The target is Immunity protein 10 from Spirosomataceae, possibly a single domain of it: MKFSASAVNISKDENDILMIGFLEDENYDNYVVIQFSNDFEEQDKSFNWSKYYLELSKLGGCYSCIDTIILTKKHFEISLNDYGKKVLNYDKISISYDISLEEFTKLQKYINIIFKDEEKIVLKSL
The starting binder is a nanobody, its residues numbered sequentially along the chain: QVQLQESGGGLVQPGGSLRLSCAASGTTRPPVLLGWYRQAPGKERELVASIFLTGSPNYAESVEGRFTISRDNVKNTLYLQMNSLKPEDTAMYYCRDFFTDSWGQGTQVTVSS

Predicted structure:
Amino acid sequence: MKFSASAVNISKDENDILMIGFLEDENYDNYVVIQFSNDFEEQDKSFNWSKYYLELSKLGGCYSCIDTIILTKKHFEISLNDYGKKVLNYDKISISYDISLEEFTKLQKYINIIFKDEEKIVLKSL
Amino acid sequence: QVQLQESGGGLVQPGGSLRLSCAASGTTRPPVLLGWYRQAPGKERELVASIFLTGSPNYAESVEGRFTISRDNVKNTLYLQMNSLKPEDTAMYYCRDFFTDSWGQGTQVTVSS
């Protein structure tokens, strides 16, 4: 899956649920959304502690299915792990965008929160 | 720009049911990600449920198994079926389009004996 995002949105609610979204255009052909909750009470009660959910347009979604992320000022690449490849029948998602430095800084911040201390995240500046 | 209007709120007894609706207008295509949020008195707004254009839903733990989110992409309408209502479900309920960060004005749900 490869597309140029015309919309990038990042939000956080009062329960520290983070959502990061990439939307191709008004045609809604391609989108990617990552949802995350960092609630310790959730960790005690379910399998979704420190988990993220990845939704790919038309393909569906999976939990904890990302192997590698490459993030630059102009590009966001997701490589799926073996579980994600099996569930979604896809290897890699490549997204290009034209966002401000402020928006990019926010994106980096929230990606680091979602995937903190994970060796599989490769962050590149510009 | 999408415009959102909620309806279907009201007063209901504990254990009762309500169905909320949210009409989306001002767009030629259905929004990709829609959600219901709620705000109880003295609390901040929290996510209740969300649903993708594909029909993939997600629920807050507090409502899972009791609430069902759905959407009609032809009518461009979002729904929340609320069953087994509890007093702690009392709140103003809001509809949101994630990608435009658009919100409706809200509909009040009151669960009281």
Everything below is computed: the structures are modelled, and the outcomes are predictions of binding read from a model's view of the interface, with nothing measured.

The first mutant carried one swap, S50->P in the nanobody's CDR2, and its predicted affinity fell. S50 had only brushed the target's Q35, and with proline the model no longer settled on a clear way of docking. Proline is rigid and cannot offer a backbone NH, so it may have disturbed the loop. S50 stayed.

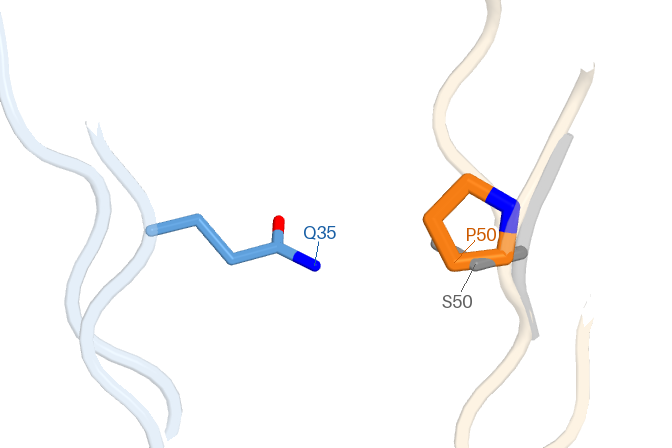
The S50->P swap near the target's Q35, with the old side chain gray, the new one orange and target residues blue. These views use one predicted model apiece and draw its polar contacts as dashes; a bond that most other predictions lack is treated as absent in the text.

Next came D101->S, near the end of CDR3. This mutant scored below the template in the predictions. D101 made only slight contact with the target's N9, and S101 left the modelled pose uncertain. So small a contact hardly explains the drop; the lost negative charge may have mattered within the nanobody itself. D101 was kept.

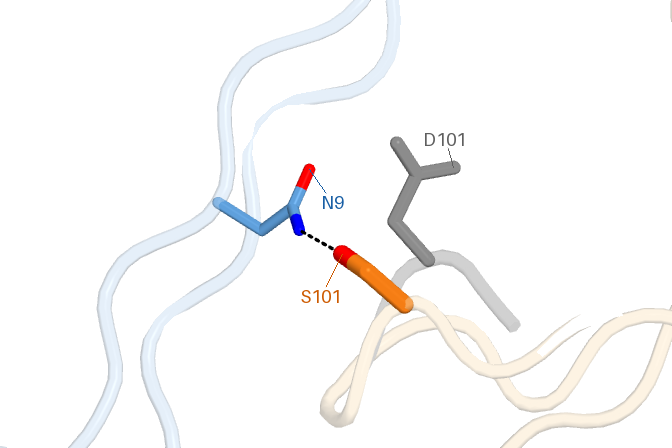
The D101->S swap beside the target's N9.

In CDR1, P30->I was predicted to destabilize the complex. P30 lay at the edge of the interface, just reaching the target's Y28, and I30 gave no dependable pose. Isoleucine is greasy enough for a tyrosine neighbor, so the loss may lie in giving up proline's stiffness. The template was unchanged.

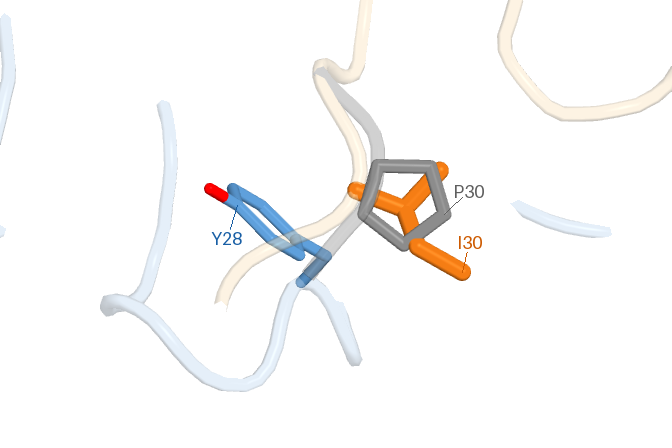
The P30->I swap near the target's Y28.

Three swaps then went in together: F52->L in CDR2, with F98->I and F99->K in CDR3. The modelled interaction got weaker. In the template, F52 packed on the target's Y31, V33 and E55, F98 on N9, M19 and G21, and F99 on G21, F22, L23 and V33. F98 also gave a backbone H-bond to N9. None of this could be placed reliably in the mutant. A charged lysine suits such a nonpolar patch poorly, but the three effects can't be separated. All three phenylalanines remained.

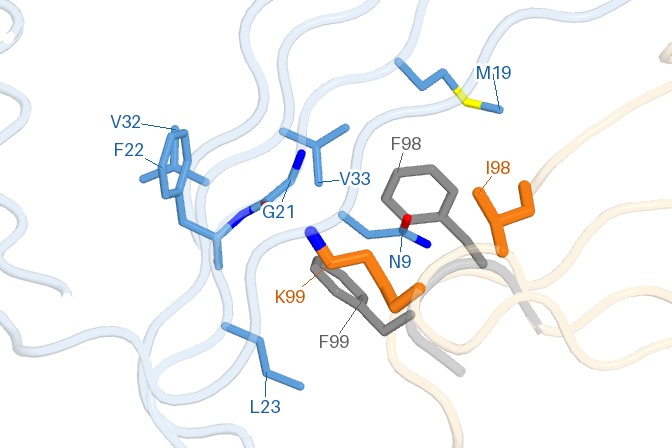
The F98->I and F99->K swaps, with the target's N9, M19, G21, F22, L23, V32 and V33.

With N58->F, at the end of CDR2, predicted affinity rose. N58 had made an H-bond to the target's Q35; F58 gave that up and packed on I17 and F40 instead. The likely gain is nonpolar contact, since a large aromatic ring can cover these two side chains where asparagine could not. F58 joined the template.

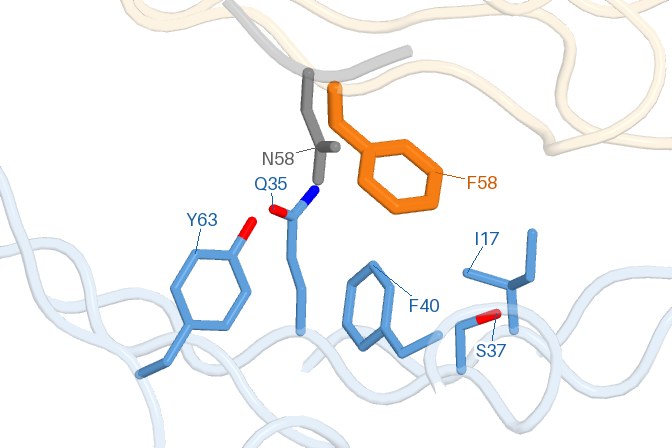
The N58->F swap, with the target's I17, Q35, S37, F40 and Y63.

S56->T, also in CDR2, scored above that template in the predictions. S56 had touched the target's Y53 and E55 only lightly, while T56 packed properly on Y53. Threonine keeps serine's hydroxyl and adds a methyl group, which probably supplied the extra contact with the tyrosine ring. T56 was carried forward alongside F58.

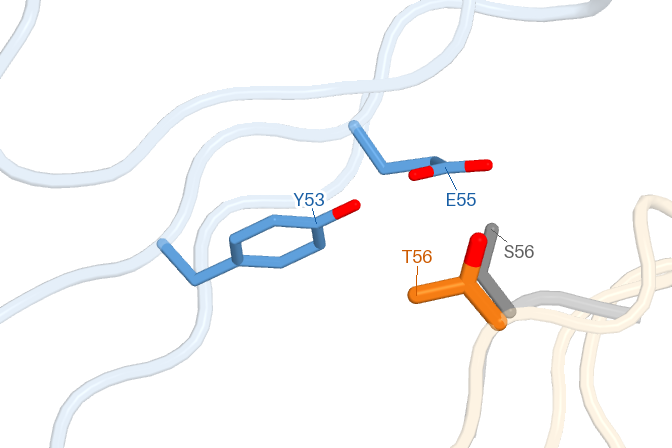
The S56->T swap beside the target's Y53 and E55.

V32->M, in CDR1, cost a great deal of predicted affinity. Both V32 and M32 packed on the target's Y31, so the direct contact looked much the same. Elsewhere, the side chain of R29 gained an H-bond to the backbone of the target's E26 and packed on that residue, while R96 lost its H-bond to S11. Methionine's longer, more flexible chain may fit less well here, but the contacts don't account for so large a fall. V32 was retained.

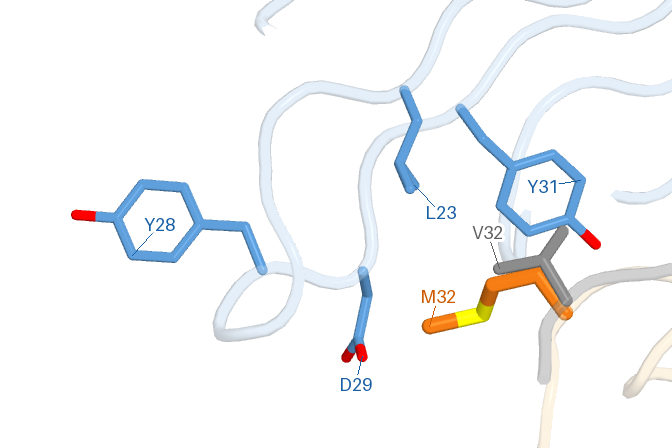
The V32->M swap, with the target's L23, Y28, D29 and Y31.

The next mutant combined F52->W in CDR2 with F98->W and F99->M in CDR3, and its predicted affinity was essentially level with the template's. The nanobody shifted on the target. W52 packed on M19, V33 and Q35; W98 kept the backbone H-bond to N9 and its packing, and added an H-bond to S11; M99 still packed on G21, F22 and L23, now with Y28 and Y31. In exchange, E44 and R45 in the framework lost their backbone H-bonds to the target's E14. Large nonpolar side chains probably preserved much of the packing, with gains and losses roughly cancelling. With no advantage shown, the template stood.

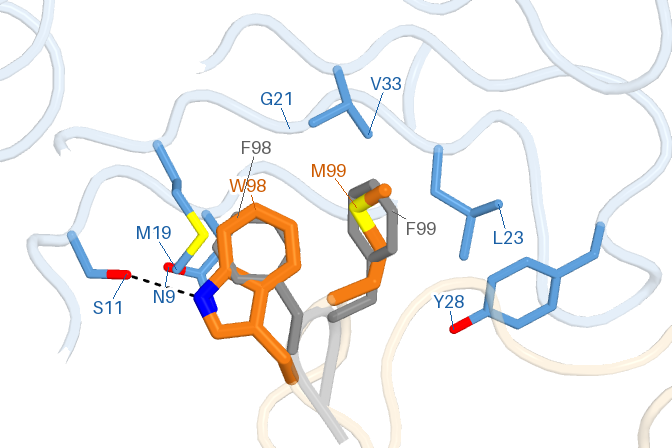
The F98->W and F99->M swaps, with the target's N9, S11, M19, G21, L23, Y28 and V33.

F99->I, a single swap in CDR3, was predicted to destabilize the complex severely. F99 packed on the target's G21, F22, L23 and V33, and with I99 no trustworthy pose emerged. Isoleucine is nonpolar too, but shorter than phenylalanine, so it probably fills this patch less well. F99 held its place.

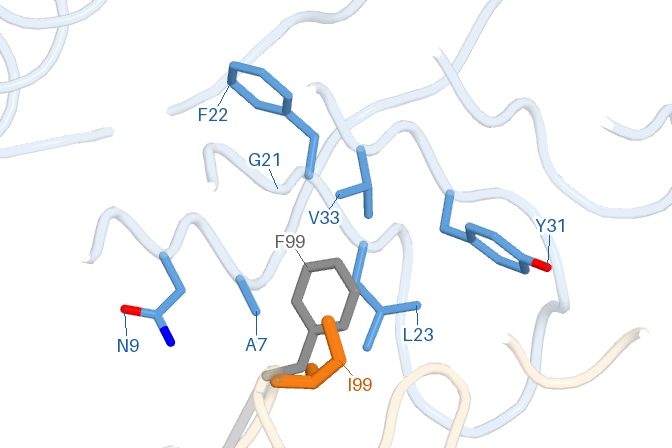
The F99->I swap, with the target's A7, N9, G21, F22, L23, Y31 and V33.

D101->I returned to the end of CDR3, and the modelled interaction weakened. D101's slight contact with the target's N9 gave way to no lasting contact at all. F58 gained packing on S37, but E44 and R45 lost their backbone H-bonds to E14, and R96 its H-bond to S11. As with serine, the negative charge was gone, which may be the common fault. The aspartate stayed.

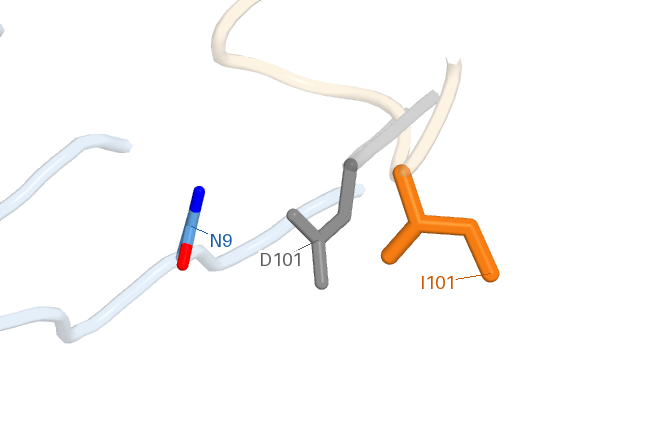
The D101->I swap beside the target's N9.

R96->Y, at the start of CDR3, raised predicted affinity. R96 had an H-bond to the target's S11, whereas Y96 made one to N9. Around it, L47 began packing on M19, S50 formed an H-bond to Q35, and F52 packed on Q35 as F58 let go of it. Tyrosine can hydrogen-bond without burying a full charge, a plausible reason for the gain. Y96 became part of the template.

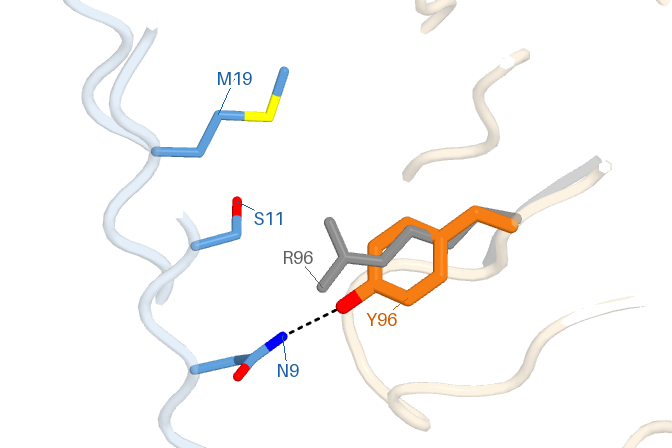
The R96->Y swap, with the target's N9, S11 and M19.

Another triple mutant paired L53->F and F58->I in CDR2 with F98->L in CDR3, and it scored far below the template in the predictions. L53 had only grazed the target's K58, but F58 packed on I17 and S37, and F98 held N9 through its backbone while packing on N9, S11, M19, I20 and G21. The model found no convincing pose for the replacements. Two aromatic rings were lost at once, a likely weakness, though no single swap can be blamed. The template was untouched.

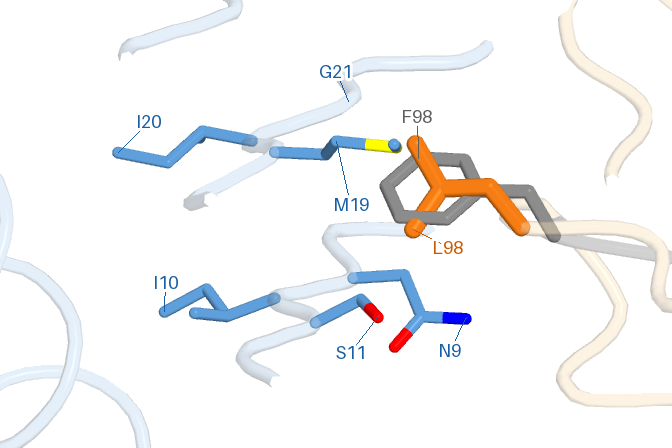
The F98->L swap, with the target's N9, I10, S11, M19, I20 and G21.

F99->G removed the CDR3 side chain entirely, and predicted affinity dropped steeply. Glycine has nothing with which to replace the ring's packing on the target's G21, F22, L23 and V33, and it probably loosens the loop as well. The pose became unreliable, and F99 remained.

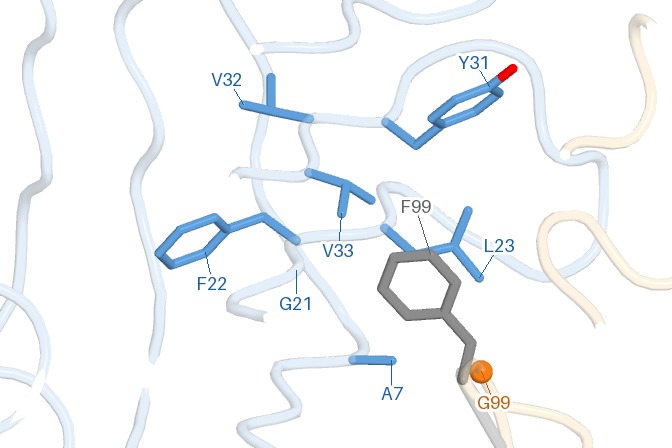
The F99->G swap, with the target's A7, G21, F22, L23, Y31, V32 and V33.

P30->A in CDR1, F52->W in CDR2 and D101->T in CDR3 were tried together, and the modelled interaction became much weaker. P30 and D101 touched the target only slightly, at Y28 and N9, while F52 packed on Y31, V33, Q35, Y53 and E55. No firm pose was predicted. Tryptophan may be too bulky for F52's place in this pose, but the mixture hides each swap's share. None was adopted.

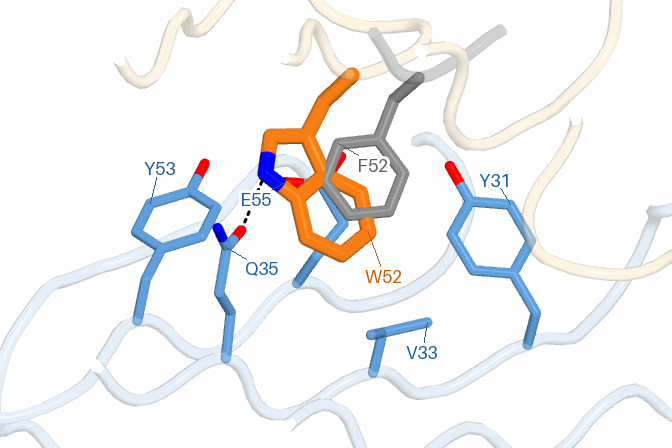
The F52->W swap, with the target's Y31, V33, Q35, Y53 and E55.

F99->Y kept the aromatic ring in CDR3, yet it was predicted to destabilize the complex strongly. The packing of F99 on the target's G21, F22, L23 and V33 was not reliably recovered by Y99. The only addition is a hydroxyl, so its polarity or size probably sits badly in this nonpolar patch. The template kept F99.

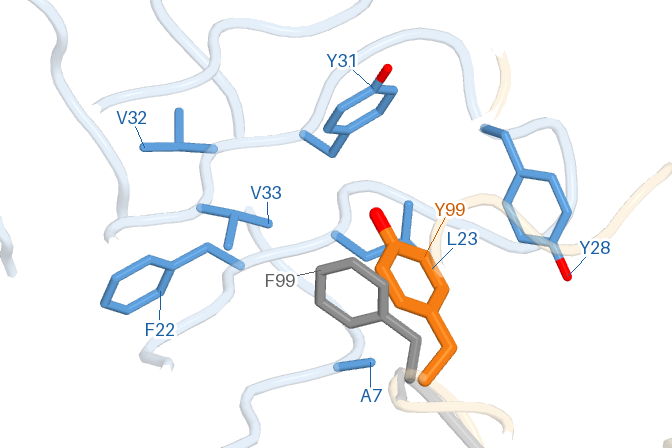
The F99->Y swap, with the target's A7, F22, L23, Y28, Y31, V32 and V33.

R29->K and V32->I in CDR1 were joined by S50->N in CDR2, and this mutant scored above the template in the predictions. R29 had packed on the target's N27 and Y28; K29 kept Y28 and added a side-chain H-bond to the backbone of N27. I32 packed on L23 as well as Y28 and Y31, and N50 preserved the H-bond to Q35. On the other side, E44 lost its backbone H-bond to E14, leaving two like charges close together. Isoleucine's extra carbon may explain the added L23 contact, but the gain belongs to the trio. All three swaps were carried forward.

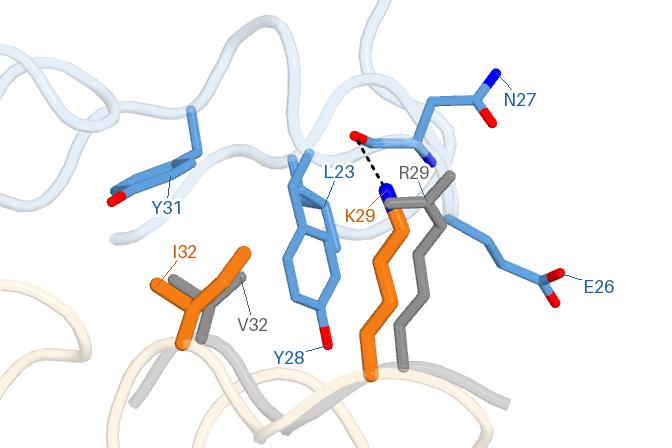
The R29->K and V32->I swaps, with the target's L23, E26, N27, Y28 and Y31.

That mutant was the overall best, predicted to bind far more strongly than the starting nanobody, with K29, I32, N50, T56, F58 and Y96 in place: QVQLQESGGGLVQPGGSLRLSCAASGTTKPPILLGWYRQAPGKERELVANIFLTGTPFYAESVEGRFTISRDNVKNTLYLQMNSLKPEDTAMYYCYDFFTDSWGQGTQVTVSS

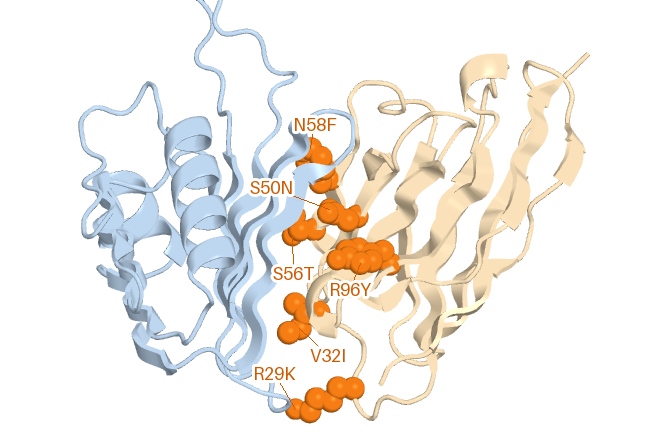
The whole modelled complex, target pale blue and nanobody pale orange, with the side chains that differ from the start as orange spheres.

For this target, the predictions favor a nonpolar, aromatic core. F99 is the clearest case: it sits over G21, F22, L23 and V33, and isoleucine, glycine and tyrosine each failed there alone. Methionine held level only alongside two tryptophans and a shifted pose. F98, with its backbone H-bond to N9, and F52, near V33, Y53 and E55, also look best left as large aromatics, though they were only ever changed in combinations. Position 58 favors phenylalanine against I17, and position 56 threonine against Y53.

Around that core, modest polar groups seem to serve best: Y96 reaching N9, N50 or serine at Q35, and K29 at the backbone of N27, the lysine and asparagine having been tested only together. Position 32 wants a compact, branched nonpolar side chain, valine or isoleucine, not methionine. Proline at 50 is best avoided, and P30 and D101 are best kept, even though their own contacts are too slight to show why.